Refining a nanobody against a Clostridium SMI1/KNR4 family protein

Target sequence: MKNTIQEKLDKIEKILESDISLLALFSLEKKEENDDIINEVSKINKELAIIYQYSDIRFGEIEFWTEEDLFNEKQFNKLFYGVPQPEDWICIGEVQPYPLLFNKKTGIVNCVISEPGLECEIKEYVKLEQFIDEFVLGKRYFELGIDDEWYEFMEKNEII

Starting nanobody sequence: QVQLQESGGGSVQAGGSLTLSCAASGYTSSIYVMGWFRQAPGKENEGVAAITVRSGSTTYADSVKGRFTISRDNAKDTVYLRMNSLKPEDTAIYYCASSRSALFGPGRSTYWGQGTQVTVSS

Predicted starting complex, target first:
């Protein structure tokens, strides 16, 4: 039976709560109730609520950042990047060490894969919900170029 | 954790030179980028220069291009900022910073030194 994204995340959270040794590698914590940031980001795109419901999301080399001031394009450090049309982007996290960007107009996730100070190279992926379901929490994880414990964790615990 | 120790600050006349050092210790294998920020009295913190650990790529703020040079000693986890042709407007507290992320600045992956004062008199 294929689990929904939320079912996968709920299962992961429960497993991490039961085994503190896993916190060296992974983290997933829900925000407290009455956090208005979810409503604010949903006005931009409803799919952002998937990640903004959490205060900490780290799956090995993948981390999502859900602080209110991180979705503001002014935080994107222009000293280091020549990202085209920076007003279109929200930095939503990283695939270590590369920033993960959400396009506010298209809903498509991109990753800056270039070295800082060099010509900006951006890899385009898919819309956020599909990115989470298929890459982060799915079998397309290897297309991110990561070799860490996250895929094996997901297999062992029947997340995928 | 990463700890950063700056040195080399001080006072100099306009047109002079100084070299700042920043030595990293602790979990230094995680460092992707190191660099310098500065804060003048009553002004916002601004990026000055940065260098990536693996490739040595450098970038500079427009206000210091051609006058400042960032470099790294690969063997010692130490970066240097050579500051030439100093001007009174370069007066600031200079902070070393390091990050495991290419997004240098905000976020939990950036570590900061205590700062070192640079004063340029006319």
């Amino acid at each position: 039976m294929k689990n929904t994204i939320q079912e996968k995340l709920d299962k992961i959270e429960k497993i991490l709560e039961s085994d503190i040794s896993l916190l060296a590698l992974f983290s997933l914590e829900k925000k407290e109730e009455n956090d208005d940031i979810i409503n604010e980001v949903s006005k931009i795109n409803k799919e952002l609520a998937i990640i903004y419901q959490y205060s900490d999301i780290r799956f090995g080399e993948i981390e999502f950042w859900t602080e209110e001031d991180l979705f503001n394009e002014k935080q994107f450090n222009k000293l280091f990047y020549g990202v085209p049309q920076p007003e279109d982007w929200i930095c939503i996290g990283e695939v270590q060490p590369y920033p993960l960007l959400f396009n506010k107009k298209t809903g498509i996730v991109n990753c800056v894969i270039s070295e800082p100070g060099l010509e900006c190279e951006i890899k385009e992926y898919v819309k956020l919900e599909q990115f989470i379901d298929e890459f982060v929490l799915g079998k397309r994880y290897f297309e991110l170029g990561i070799d860490d414990e996250w895929y094996e964790f997901m297999e062992k615990n029947e997340i995928i | 954790q990463v700890q950063l120790q700056e040195s080399g600050g001080g006072s100099v006349q306009a047109g002079g030179s100084l070299t700042l050092s920043c030595a990293a210790s602790g979990y230094t294998s995680s460092i992707y980028v190191m660099g310098w920020f500065r804060q003048a009295p009553g002004k916002e913190n601004e990026g000055v220069a940065a260098i990536t650990v693996r490739s040595g790529s450098t970038t500079y703020a427009d206000s210091v291009k051609g006058r400042f040079t960032i470099s790294r000693d690969n063997a010692k986890d130490t970066v240097y900022l050579r500051m030439n042709s100093l001007k009174p407007e370069d007066t600031a507290i200079y902070y070393c910073a390091s990050s495991r992320s290419a997004l240098f600045g905000p976020g939990r992956s950036t570590y900061w030194g205590q700062g070192t004062q640079v004063t340029v008199s006319s």

The site on this SMI1/KNR4 family protein includes a helical patch around Phe76, Leu79 and Phe80, loops bearing Trp65, Pro97 and Pro116, and acidic residues such as Glu63, Asp69, Glu94 and Glu115. All structures and outcomes here are computed predictions, unconfirmed by experiment.

Numbering is sequential along each chain, not by an antibody scheme. Each variant is built on the working design, the best so far, and compared with it. We begin with the starting nanobody, which the model cannot place reliably on the target.

1. The R100F variant is a drop, predicted to bind worse. It trades a positive charge in the binder's CDR3 loop for an aromatic ring. That may suit an acidic site poorly, but neither version has a reliable pose to check this against.

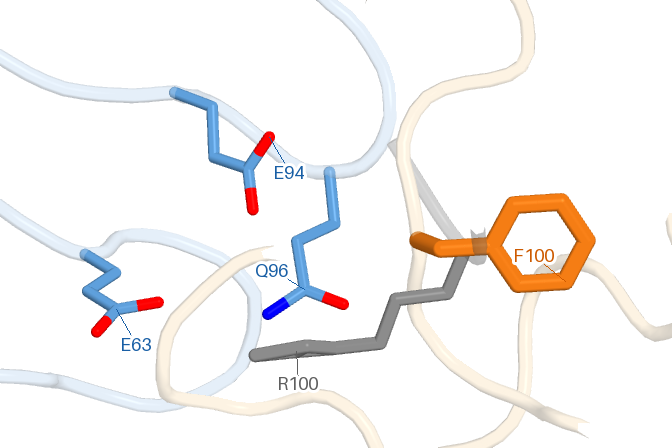
R100F near target Glu63, Glu94 and Gln96, with the old side chain gray, the new one orange and target residues blue. Here and below, any dashes link polar atoms that lie close in one sampled model; the description keeps to bonds found in a majority of the models.

2. In this model, A102Y appears to leave the binder far better at binding the target. A defined pose emerges, with CDR3's Tyr102 lying against target Pro97, Tyr98, Glu115 and Pro116. It hydrogen-bonds to Glu115 and, backbone to backbone, to Pro97. Aromatic rings stack well on prolines, so tyrosine probably supplies an anchor that alanine is too small to provide. This becomes the working design.

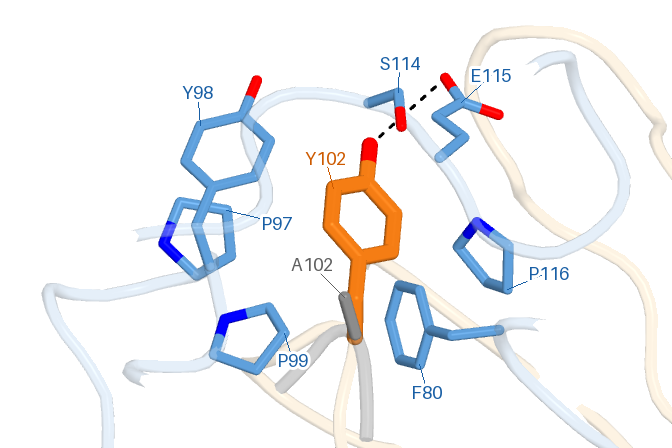
A102Y with target Pro97, Tyr98, Glu115 and Pro116.

3. Put simply, F104S is predicted to make the binder stick far less tightly. Its Phe104 only grazes target Gln75 and Leu79, yet with serine the pose becomes uncertain. Such light contacts do not explain the loss, though the ring may support CDR3's shape. Phe104 stays.

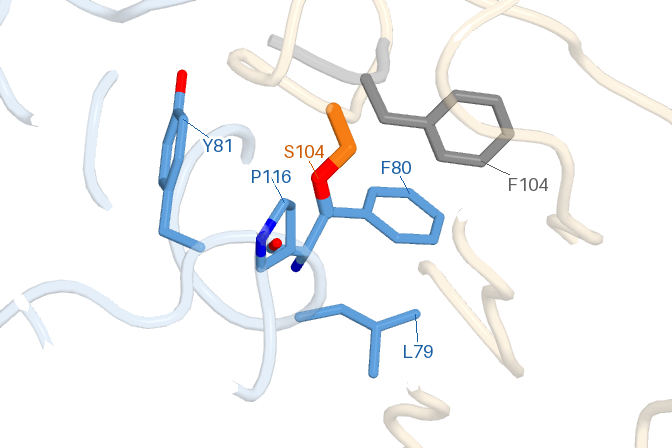
F104S with target Leu79, Phe80 and Tyr81.

4. Checked in silico, S101Y looks like a major downgrade. The binder's Ser101 hydrogen-bonds to target Glu94 and rests against Pro97, whereas the tyrosine version has no dependable pose. A small hydroxyl-bearing residue seems to fit where a ring is too bulky, and serine is retained.

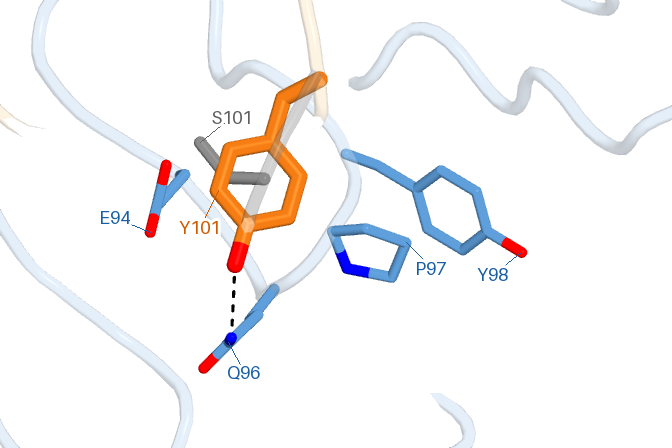
S101Y with target Glu94, Gln96 and Pro97.

5. By the model's reckoning, the L103V variant is a stronger binder than the working design. Valine at this CDR3 position touches the same target residues as leucine: Trp65, Cys91 and Pro99. Nearby, the backbone of binder Gly107 gains a hydrogen bond to target Asp69, so the shorter side chain may let the loop settle better. Val103 is carried forward.

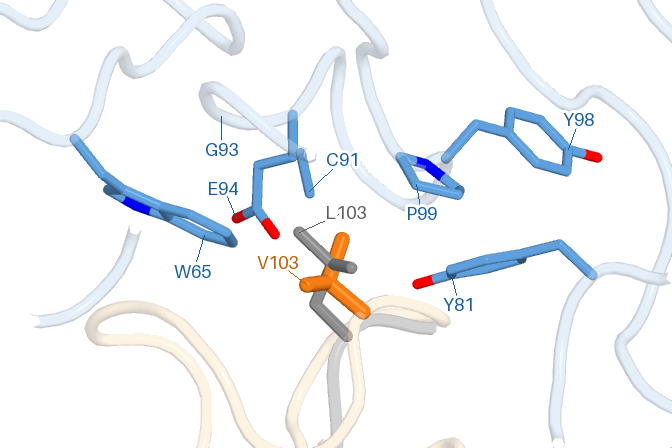
L103V with target Trp65, Cys91 and Pro99.

6. The G105R variant brings no real predicted gain or loss. The binder's Gly105 has no consistent partner, while arginine lies against target Trp65 and Asp69 and forms salt bridges with Glu68 and Asp69. However, binder Arg108 loses its hydrogen bond to the backbone of target Ser55, which may offset the benefit. The working design is unchanged.

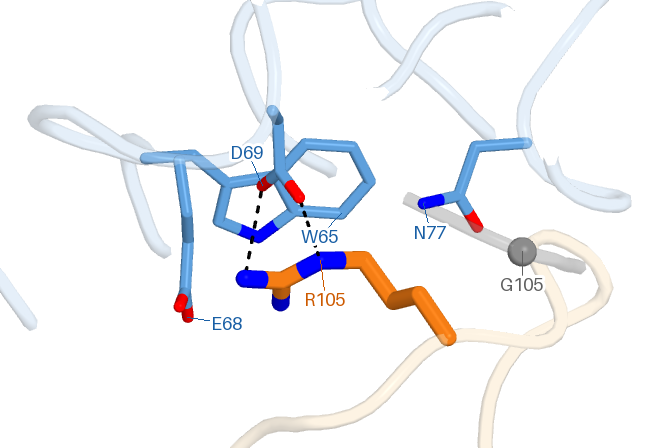
G105R with target Trp65, Glu68 and Asp69.

7. In this model, T52M/R100T/Y102F appears to leave the binder worse at binding. Phe102 preserves the tyrosine's packing and backbone bond. In CDR2, however, Met52 loses threonine's hydrogen bond to target Glu115, and Ser57 lets go of target Pro116 and Leu118. Thr100 gives up arginine's salt bridge to target Glu63. These lost polar contacts plausibly matter, but no single replacement can be blamed, and none is kept.

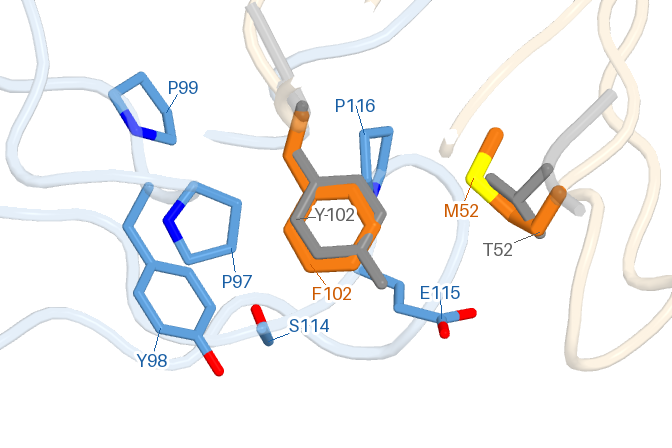
Y102F and T52M with target Pro97, Tyr98, Glu115 and Pro116.

8. Put simply, T52V/S57V/Y102K is expected to make the binder stick far less tightly. The model can no longer place it with confidence. The valines remove the CDR2 hydroxyls that bond to target Glu115 and the Pro116 backbone, while lysine puts a flexible, charged chain where a ring lay against prolines. Any of these could contribute, and the variant is discarded.

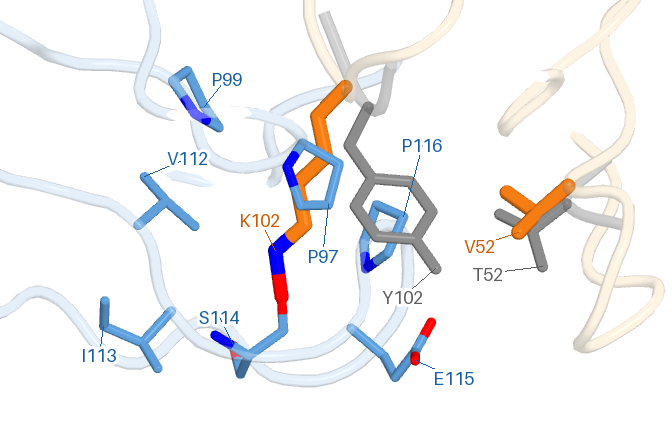
Y102K and T52V with target Pro97, Glu115 and Pro116.

9. Checked in silico, R100K/Y102A/V103F looks like a large downgrade. No reliable pose remains. Lysine keeps the charge that pairs with target Glu63 but changes its geometry, and phenylalanine may crowd the space by target Trp65 and Pro99. Losing Tyr102 is a strong suspect, since this undoes variant 2, although it is not isolated here. We keep the working design.

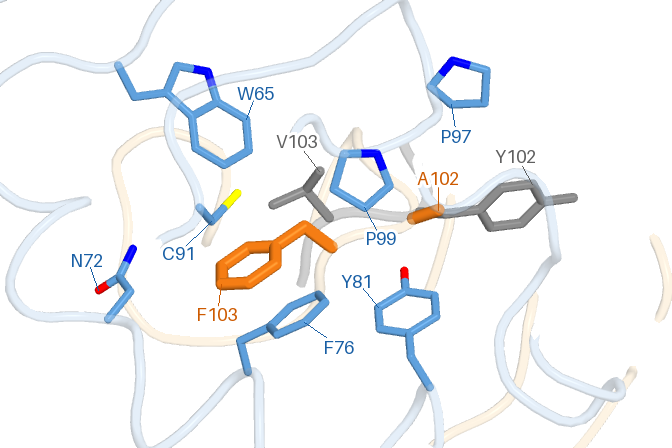
V103F and Y102A with target Trp65, Cys91, Pro97 and Pro99.

10. By the model's reckoning, the Y102A/V103L/R108K variant is a far weaker binder. It amounts to the starting nanobody with Lys108, and it likewise lacks a settled pose. Arg108 forms salt bridges with target Asp56 and Glu63, but with both earlier gains reversed, we learn little about whether lysine could do so too. All three replacements are dropped.

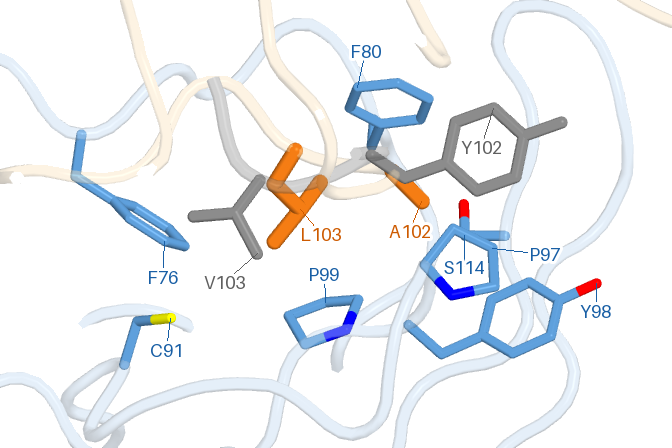
Y102A and V103L with target Cys91, Pro97, Tyr98 and Pro99.

11. The S57K variant is a drop, with weaker predicted binding. In CDR2, Ser57 hydrogen-bonds to the backbone of target Pro116 and touches Gly117 and Leu118, whereas lysine keeps only Gly117. Binder Thr52 and Arg108 gain some packing, but Arg108 loses its bond to target Ser55. A short side chain seems to suit this target loop better.

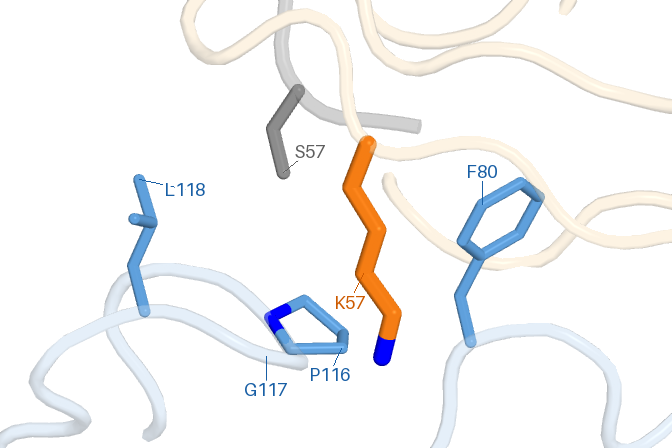
S57K with target Pro116, Gly117 and Leu118.

12. In this model, S101W appears to leave the binder far worse at binding. Tryptophan lies against target Glu94 and Pro97 and hydrogen-bonds to Gln96, but serine's bond to Glu94 is gone. The binder shifts, gaining contacts with target Lys74 and Asn77 while losing others with Cys91, Pro116 and Leu118. Together with S101Y, this suggests there is little room for a ring, so Ser101 stays.

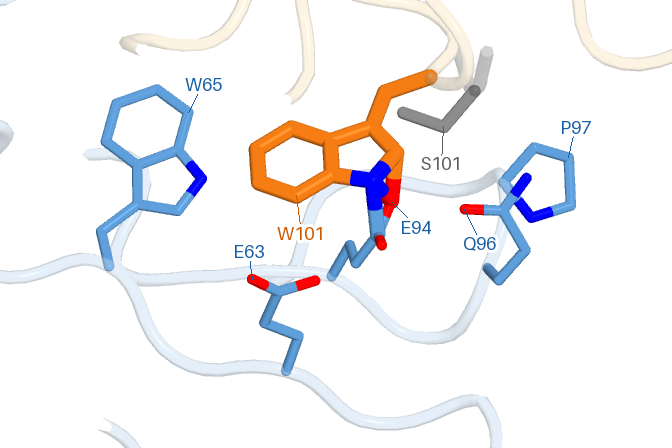
S101W with target Glu94, Gln96 and Pro97.

13. Put simply, T59F/R100P/F104M is predicted to make the binder stick less tightly. In CDR2, Phe59 extends threonine's contact with target Leu79 to Phe80, Pro116 and Gly117. Met104 touches target Phe76 as well as Phe80, which Phe104 contacts in the working design. Yet Pro100 forfeits the Glu63 salt bridge, and binder Thr52 and Ser57 lose contacts around target Pro116. The extra nonpolar packing apparently fails to compensate, and the set is rejected.

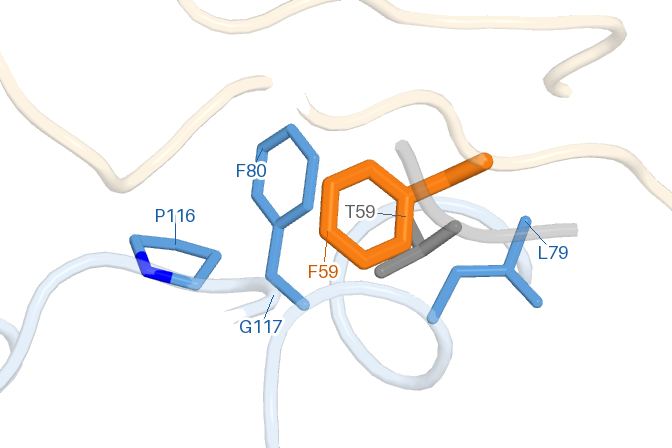
T59F with target Leu79, Phe80, Pro116 and Gly117.

14. Checked in silico, G105R/P106D/G107H looks like an upgrade. The pose shifts, and Arg105 forms salt bridges with target Glu63, Asp69 and Glu94 while covering Trp65. Asp106 exchanges proline's packing on Trp65 and Asp69 for a salt bridge with target Lys74, though it sits near the like-charged Glu68. His107 only brushes Glu68 and loses glycine's backbone bond to Asp69. Binder Phe37, Thr52 and Thr59 gain packing on the helical patch, while Ser57, Val103 and Arg108 give up some contacts. Because G105R alone is neutral, its neighbours may help by repositioning it. All three enter the working design.

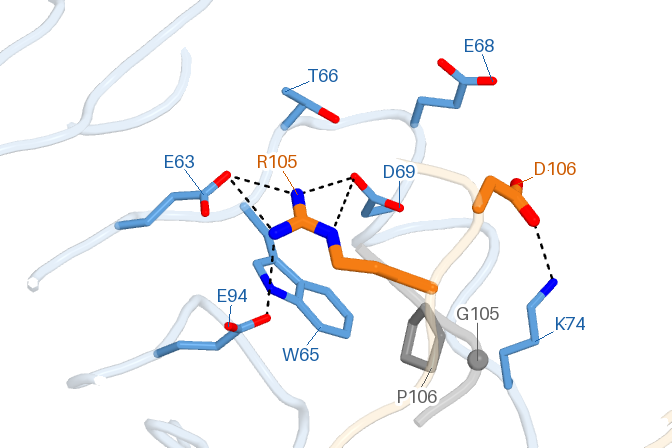
P106D and G105R, with the old binder laid onto the new pose, near target Glu63, Trp65, Glu68, Asp69, Lys74 and Glu94.

15. By the model's reckoning, the Y32R/V33E/S55R variant is a far weaker binder. In CDR1, Arg32 barely reaches target Pro97, where tyrosine packed, and Glu33 loses valine's contact with target Phe80. In CDR2, Arg55 touches target Glu115 without serine's hydrogen bonds or a new salt bridge. The binder moves, and its Phe37 and Ala50 leave target Phe76. Long or charged side chains seem ill suited to these spots, though their effects cannot be separated, and none is adopted.

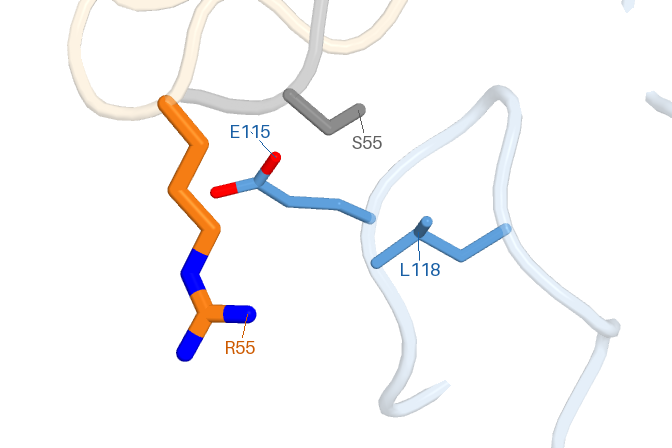
S55R with target Glu115 and Leu118.

The best design overall is variant 14, carrying A102Y/L103V/G105R/P106D/G107H. It has a confidently modelled interface and is predicted to bind far better than the start.

Final nanobody sequence: QVQLQESGGGSVQAGGSLTLSCAASGYTSSIYVMGWFRQAPGKENEGVAAITVRSGSTTYADSVKGRFTISRDNAKDTVYLRMNSLKPEDTAIYYCASSRSYVFRDHRSTYWGQGTQVTVSS

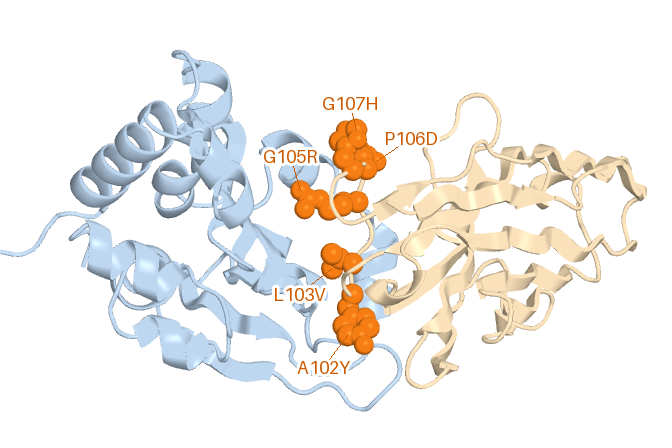
The final complex, with the target pale blue, the binder pale orange and side chains that differ from the start as orange spheres.

Against this target, the predictions favor an interface led by CDR3. They favor an aromatic ring at binder position 102 against target Pro97 and Pro116, a small polar Ser101 beside Glu94, a compact Val103 by Trp65 and Pro99, and Phe104 on Phe76 and Phe80. Binder Arg105 and Arg108 meet the target's acidic residues, and Asp106 meets Lys74, although the gain at positions 105 to 107 is seen only as a set. Around this core, binder Thr52 and Ser55 offer hydroxyls to target Glu115, while Tyr32 and Val33 cover Pro97 and Phe80.

The predictions disfavor large rings at 101, serine at 104, lysine at 57, and combinations that remove Arg100, the ring at 102 or the small CDR2 hydroxyls. New contacts deserve caution whenever they displace existing ones.